# Designing a minibinder for a DUF371 domain-containing protein

The target was a DUF371 domain-containing protein from the TACK group.

Target sequence: MTKLLEVIVFQGHPLVRALHPSTMELTRERELTQRGDCVIGVSADKAACDLSSAVKDALRTAGVSVTFTIRVGGEHFEFTARGSRGLLLDDRRDMVIRRSQFISPRTLAIRAEAAARDIPRALVDRLREGERGLLTLQVNFA

Starting binder, 71 residues: SLLAALEEARREWRRILERGGEEDARDAMDDTLDRLRERFRRRRPGSGREAEEFERRIEATRRWFREQVAQ

Modelled complex:
Amino acid sequence: MTKLLEVIVFQGHPLVRALHPSTMELTRERELTQRGDCVIGVSADKAACDLSSAVKDALRTAGVSVTFTIRVGGEHFEFTARGSRGLLLDDRRDMVIRRSQFISPRTLAIRAEAAARDIPRALVDRLREGERGLLTLQVNFA
Amino acid sequence: SLLAALEEARREWRRILERGGEEDARDAMDDTLDRLRERFRRRRPGSGREAEEFERRIEATRRWFREQVAQ
């Protein structure tokens, strides 16, 4: 099994709520006001457009398996999603992981097995304290 | 215009819902409304009345969407 990896560093924020039922998001913006249900991290060091070319190509493989891991302090949460040939991966501010199959420039992956509301509350509590987080994206080829 | 953009968006979301794509339609709605808010914010509207009207139209759109899903 060949694996490709990307790591995105971000910060928590007091306004993170992580209650959105179908998405979770990171943003390069430093401020968070109205989007706290879906945005789980701010000040991300990458947006959708900033993923490496190799990872972007791998994500554009129809139905490819993608493993996401969120780490904050000693807490972690792992789930899977799928790539798609239709992924645009060209947004300059955000990245979004979706349970649905909807694709916009921000969409990293579709048919995710988790959304923001599925993140353990202990992890969300750390995000609300402003702690630094890592999102690891791993594309798994058959 | 805002009204024209929302009317076109409502037609698209209804088409998705008709195909059974409720989650897809909700994501499309949220994405569109977030982008409209971002554009409105960048435009730096000149009055509180304009901002209040913008938010009323966004909320009416969300209510309309919930009614479509409930049908």

All structures and binding outcomes here were computed rather than measured.

## Helix 2 and the target's loops

Once D24L was made, the binder was predicted to grip the target more loosely than the reference, meaning the best design so far, here the starting one. Asp24, on the binder's helix 2, had rested against the target's Gln101 and hydrogen-bonded to its backbone. With leucine there, the complex had no reliable predicted arrangement. Leucine's side chain cannot form hydrogen bonds, which may explain the loss.

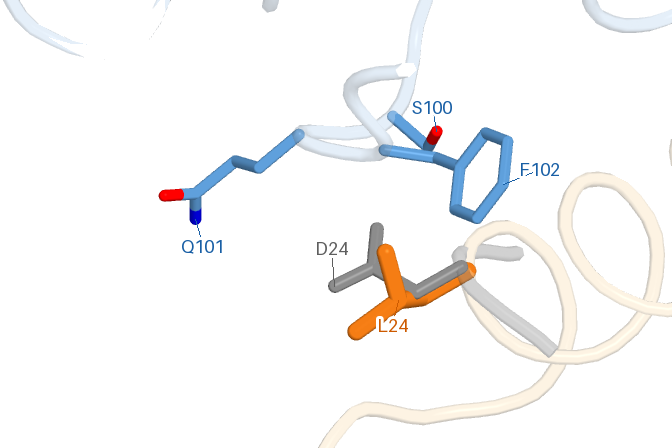
D24L near the target's Ser100, Gln101 and Phe102, with the old side chain in gray, the new one in orange and target residues in blue. Each close-up shows one of several predicted models, with close polar atoms joined by dashes; the description keeps to bonds found in a majority of the models.

Carrying L36R, the modelled complex appeared about as stable as the reference. Position 36 also lies on helix 2, but neither leucine nor arginine kept up any contact with the target, so the new charge apparently had nothing to act on there.

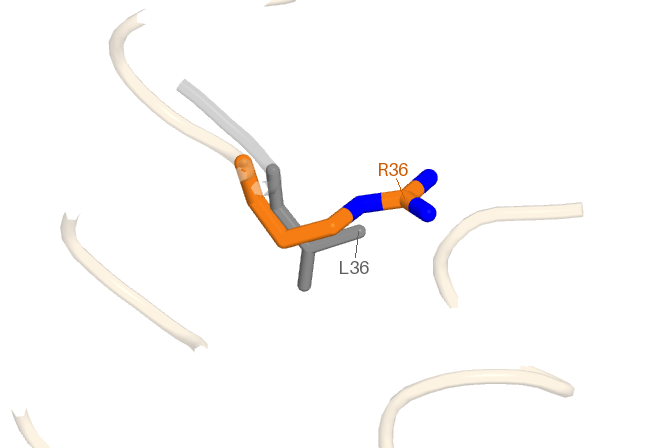
L36R, with no target residue close enough to draw.

The binding prediction for E38A was essentially no change. The binder's Glu38 had formed a salt bridge with the target's Arg93 while sitting near the negatively charged Glu29 of the target. Alanine touched neither, and elsewhere the binder's Asp31 gained a hydrogen bond to the target's Ser104. Removing an attraction and a repulsion together may have roughly cancelled out. Glu38 stayed.

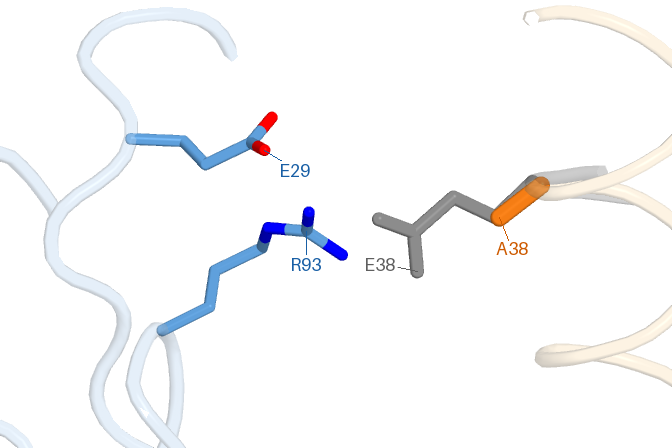
E38A beside the target's Glu29 and Arg93.

In the modelled complex, the D34Y variant bound more favorably than the reference. The binder's Asp34 had sat close to the like charge of the target's Glu25. Tyrosine removed that pairing, lay against the target's Arg35 and Arg106, and hydrogen-bonded to its Arg93 and Asp94. An aromatic ring suits the long side chains and flat ends of arginines, while the hydroxyl can reach polar partners, so both charge relief and new contacts probably helped. Elsewhere in the binder, Asp31 picked up the hydrogen bond to the target's Ser104, and Asp24 stopped packing against the target's Gln101. This variant became the reference.

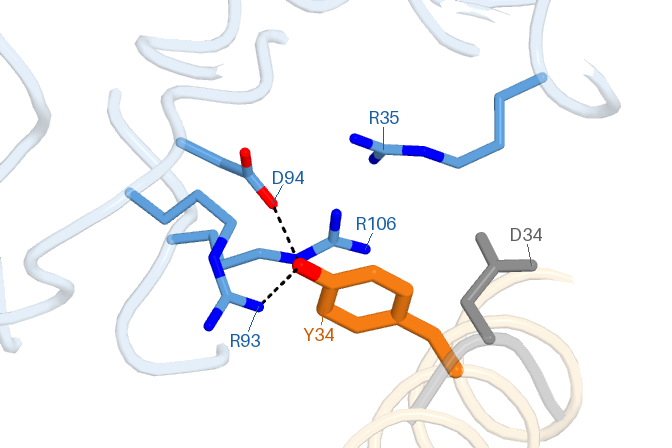
D34Y among the target's Arg35, Arg93, Asp94 and Arg106.

## The middle of helix 2 and the flanking helices

With D31Q in place, the binder was expected to hold the target far more loosely than the reference. The binder's Asp31 had formed salt bridges with the target's Arg98 and Arg106, leaned on Phe102 and hydrogen-bonded to Ser104. The glutamine variant could not be placed on the target with confidence. Glutamine is polar, but it is longer and uncharged, and so probably a poor substitute between arginines.

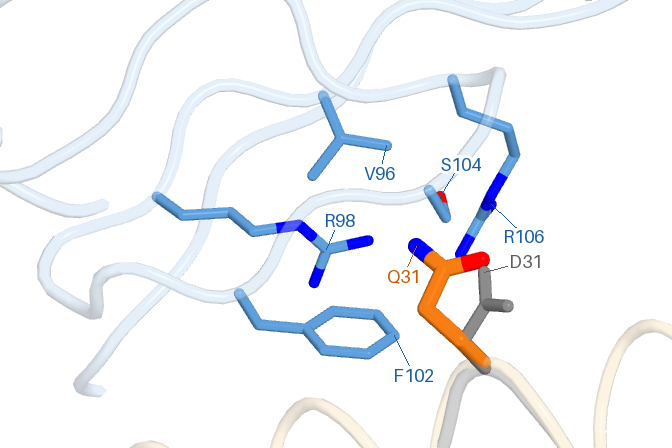
D31Q overlaid on the reference's pose, with the target's Val96, Arg98, Phe102, Ser104 and Arg106.

The predicted complex carrying A28T appeared much less stable than the reference. The binder's Ala28 had nestled against the target's Phe102, and threonine left the binding pose uncertain. Threonine branches right next to the backbone, is less at home in a helix than alanine, and brings a hydroxyl to a nonpolar contact. Any of these could have disturbed the fit.

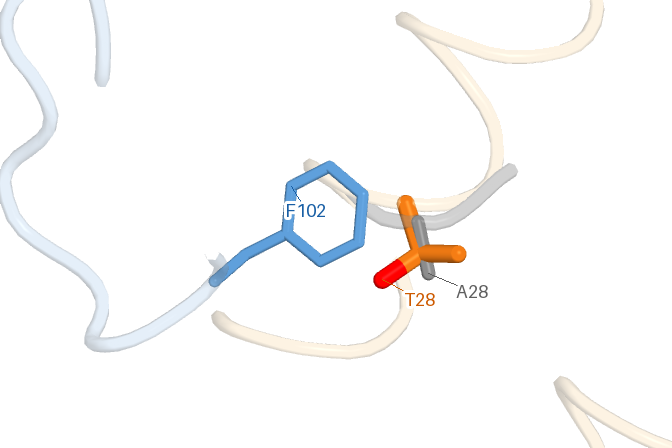
A28T next to the target's Phe102.

For D30L, the binding prediction was a large loss. The binder's Asp30 had only grazed the target's His20, yet the leucine variant found no dependable pose. So faint a contact does not explain so large an effect.

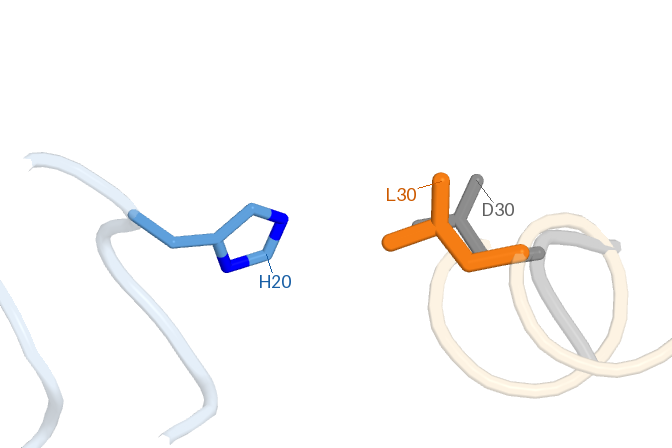
D30L near the target's His20.

In the models, the E12Q variant bound about as favorably as the reference. Position 12 lies on the binder's helix 1, and neither glutamate nor glutamine engaged the target consistently. This charge seemed dispensable for recognition, and the replacement was not kept.

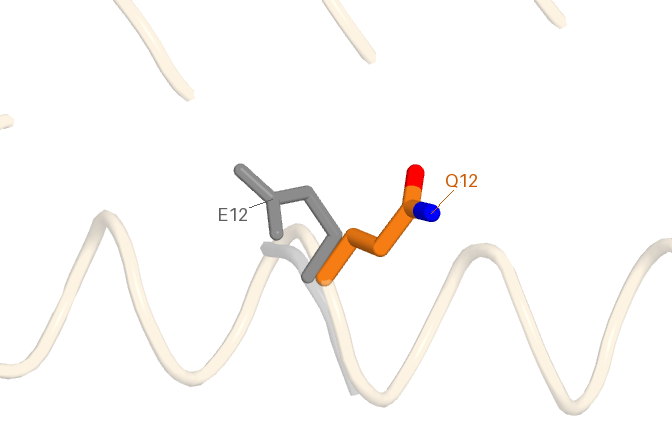
E12Q, with no target residue within drawing range.

Once D27N was made, the binder's predicted grip was far weaker than the reference's. Asp27, on helix 2, had hydrogen-bonded to the target's Ser22 and Ser100, pressed against Arg98 and Phe102, and formed a salt bridge with Arg98. With asparagine, no trustworthy pose emerged. Asparagine nearly matches aspartate in shape, but exchanges an oxygen for an amide nitrogen and loses the charge. The site therefore seemed to need the carboxylate itself.

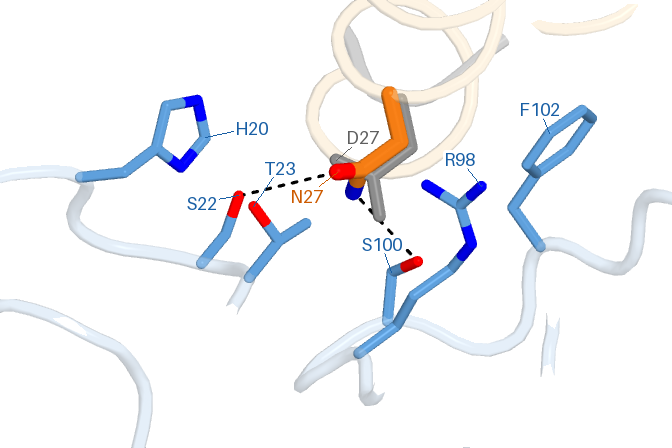
D27N among the target's His20, Ser22, Thr23, Arg98, Ser100 and Phe102.

With D31N, the computed complex looked far less stable than the reference, and its geometry was uncertain. Unlike glutamine, asparagine preserves the length of the binder's Asp31, so extra reach could not account for both results. Neither amide can form salt bridges with the target's Arg98 and Arg106, which pointed to the missing charge as the common cause.

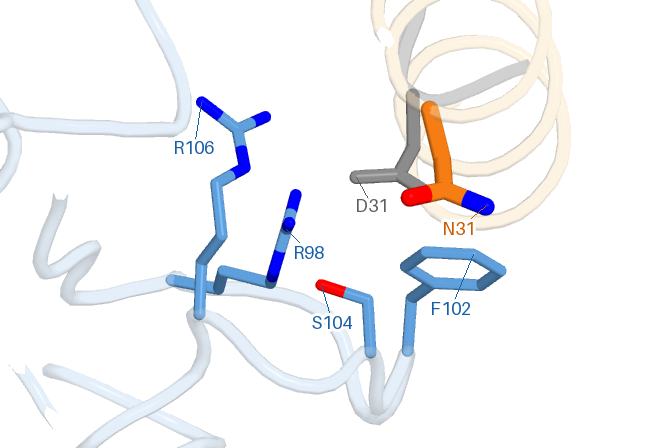
D31N beside the target's Arg98, Phe102, Ser104 and Arg106.

The predicted effect of D27Y on binding was a steep loss. The binder no longer had a well-defined position on the target. Tyrosine had suited the arginines around binder position 34, but here it displaced a compact carboxylate held by the target's Ser22, Ser100 and Arg98. It probably could not replace that charge pairing, and its bulk may have added to the trouble.

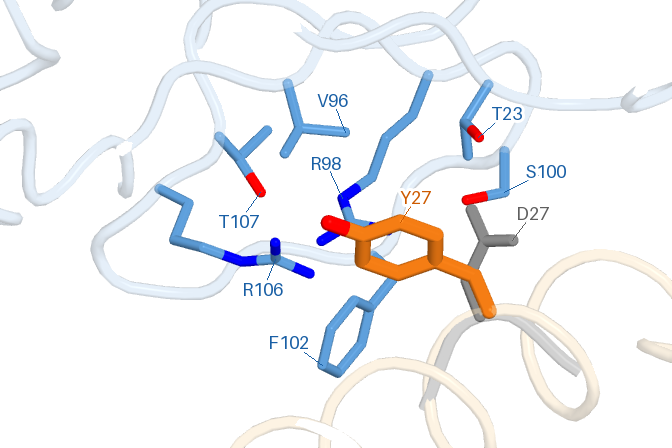
D27Y overlaid on the reference's pose, with the target's Thr23, Val96, Arg98, Ser100, Phe102, Arg106 and Thr107.

When modelled with the target, the D31S variant bound much less favorably than the reference and gave no convincing pose. Serine is small and can hydrogen-bond, but offers no charge to the target's Arg98 and Arg106. Neutral polar side chains longer than, similar to and shorter than aspartate had now all fared badly at binder position 31, strengthening the case for charge.

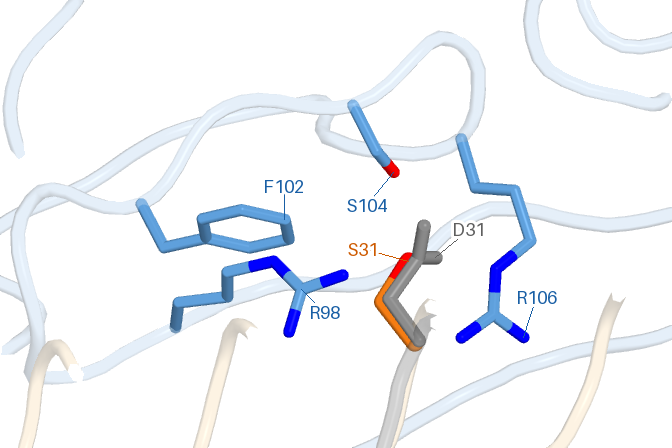
D31S overlaid on the reference's pose, with the target's Arg98, Phe102, Ser104 and Arg106.

After R57D, the binder was predicted to grip about as tightly as the reference. Position 57, on the binder's helix 3, had no lasting contact with the target before or after. Even a full charge reversal made little difference away from the interface, and Arg57 was retained.

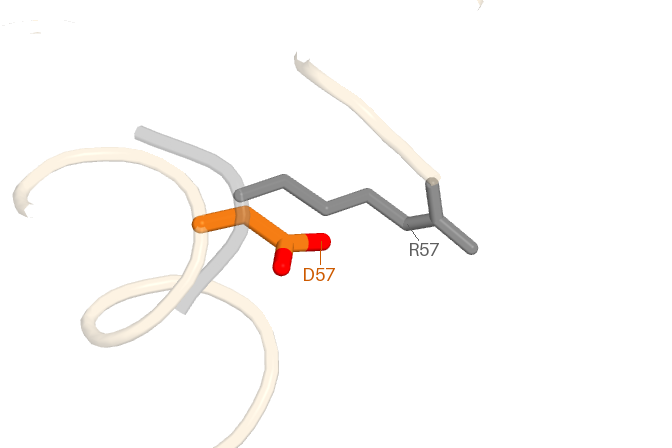
R57D, with no target residue near enough to show.

Carrying D27A, the modelled complex appeared far less stable than the reference, with no settled binding pose. Alanine favors helices and is too small to crowd the site, but it cannot bond to the target's Ser22, Ser100 or Arg98 as the binder's Asp27 had. Losing those interactions seemed enough to undo the interface.

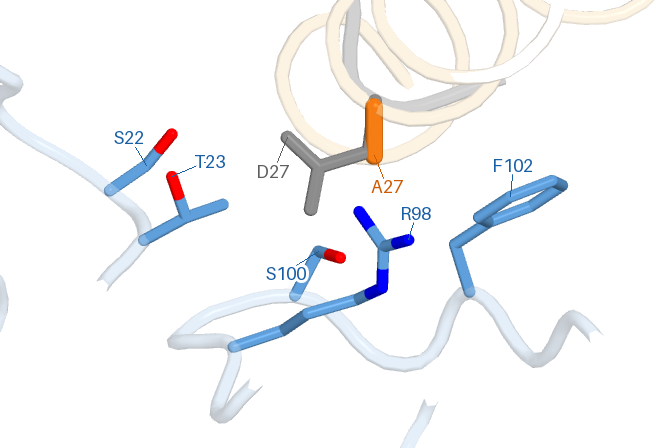
D27A among the target's Ser22, Thr23, Arg98, Ser100 and Phe102.

## The binding face from position 38 to position 23

The binding prediction for E38R was a gain. In the reference, the binder's Glu38 had packed and formed a salt bridge with the target's Arg93, while lying near the like-charged Glu29. Arginine reversed the arrangement, forming a salt bridge with Glu29 and still packing against Arg93 despite their shared positive charge. Since alanine had changed little in the starting design, the benefit probably came from what arginine added. Its long side chain could reach Glu29, and arginines can stack against each other, which may have softened the repulsion. This variant, with Tyr34 and Arg38, became the reference.

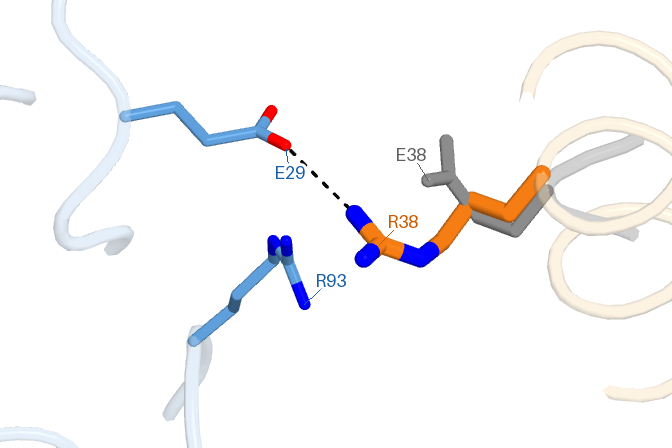
E38R with the target's Glu29 and Arg93.

In the predicted complex, the D27L variant bound far less favorably than the reference, and its placement was unreliable. Leucine branches like aspartate and could in principle pack against the target's Phe102. It offers nothing, however, to the hydroxyls of the target's Ser22 and Ser100 or the charge of Arg98. Nonpolar contact apparently could not stand in for the carboxylate.

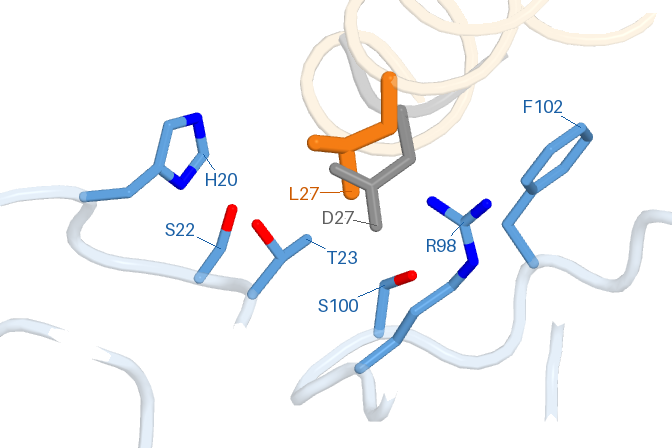
D27L among the target's His20, Ser22, Thr23, Arg98, Ser100 and Phe102.

Once A28Y was made, the binder was expected to grip more loosely than the reference. The binder's Tyr28 still lay against the target's Phe102, as alanine had, but the large ring won no new partners. The contacts did not reveal why this was worse. The smaller threonine had cost more, so size alone was not the explanation, though a small, helix-friendly residue may simply fit best.

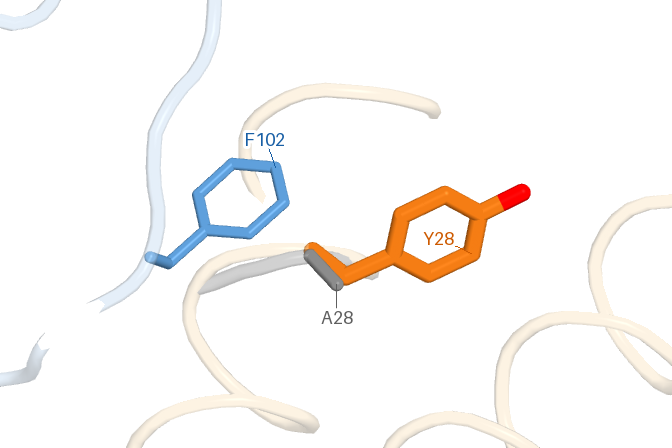
A28Y against the target's Phe102.

With E23M, the modelled complex appeared more stable than the reference. Glu23, on the binder's helix 2, had rested on the target's Ser22 and Ser100 without forming a salt bridge or hydrogen bond. Methionine kept that packing and extended it to the target's Arg99. A flexible, nonpolar side chain probably covered this surface better and avoided partly burying an unpaired charge. Met23 joined Tyr34 and Arg38 in the new reference.

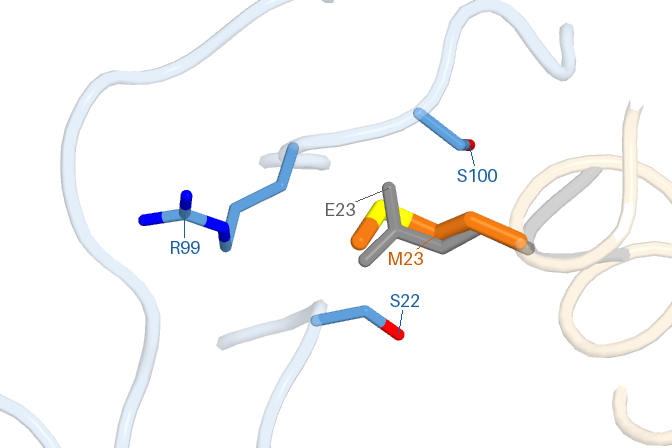
E23M beside the target's Ser22, Arg99 and Ser100.

For D27T, the computed outcome was a large loss of binding, and the pose could not be established. Threonine's hydroxyl might have served one of the target's serines, but could not replace the salt bridge from the binder's Asp27 to the target's Arg98. Like every other replacement at this position, it lacked the negative charge, the likeliest shared reason for the losses.

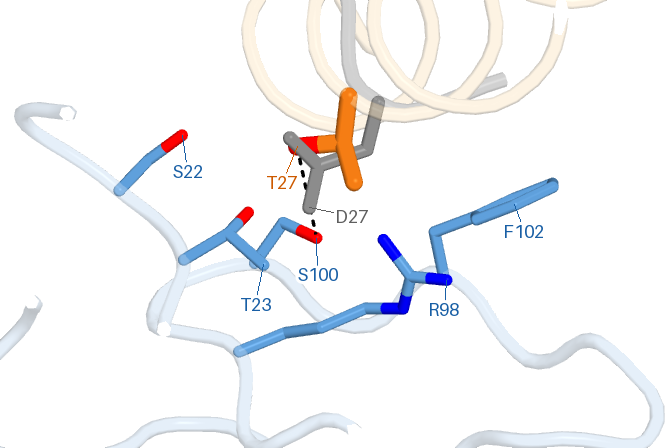
D27T among the target's Ser22, Thr23, Arg98, Ser100 and Phe102.

## What the target wants from a binder

The best design combined E23M, D34Y and E38R. It was predicted to bind far better than the starting design, with a confidently modelled interface.

Final sequence: SLLAALEEARREWRRILERGGEMDARDAMDDTLYRLRRRFRRRRPGSGREAEEFERRIEATRRWFREQVAQ

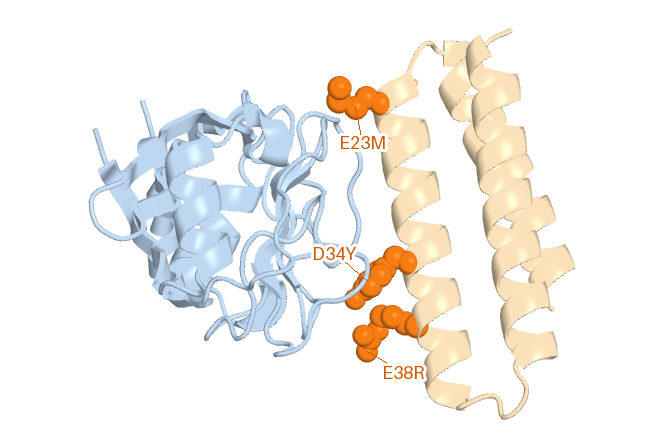
The whole final complex, with the target in pale blue, the binder in pale orange and the side chains that differ from the start as orange spheres.

The predictions favored an interface carried by one face of the binder's helix 2, centered on Asp27 and Asp31. Asp27 paired with the target's Arg98 and hydrogen-bonded to Ser22 and Ser100, while Asp31 paired with Arg98 and Arg106. Every neutral replacement tried at either position was heavily penalized, even asparagine, and glutamate went untested. Nearby, the models preferred a small alanine at binder position 28 against the target's Phe102, and aspartate at 24 to hydrogen-bond with the backbone of the target's Gln101.

Around that core, the predictions favored longer side chains in place of acids that were unpaired or close to a like charge. The binder's Met23 covered the target's Ser22, Arg99 and Ser100. Its Tyr34 lay against the target's Arg35 and Arg106 and, in the final model, hydrogen-bonded to Asp94. Its Arg38 paired with the target's Glu29.

The models argued against neutralizing Asp27 or Asp31, putting threonine or tyrosine at position 28, and putting leucine at 24 or 30, even though Asp30 hardly met the target. The replacements tried at binder positions 12, 36 and 57, away from the interface, left predicted binding about the same.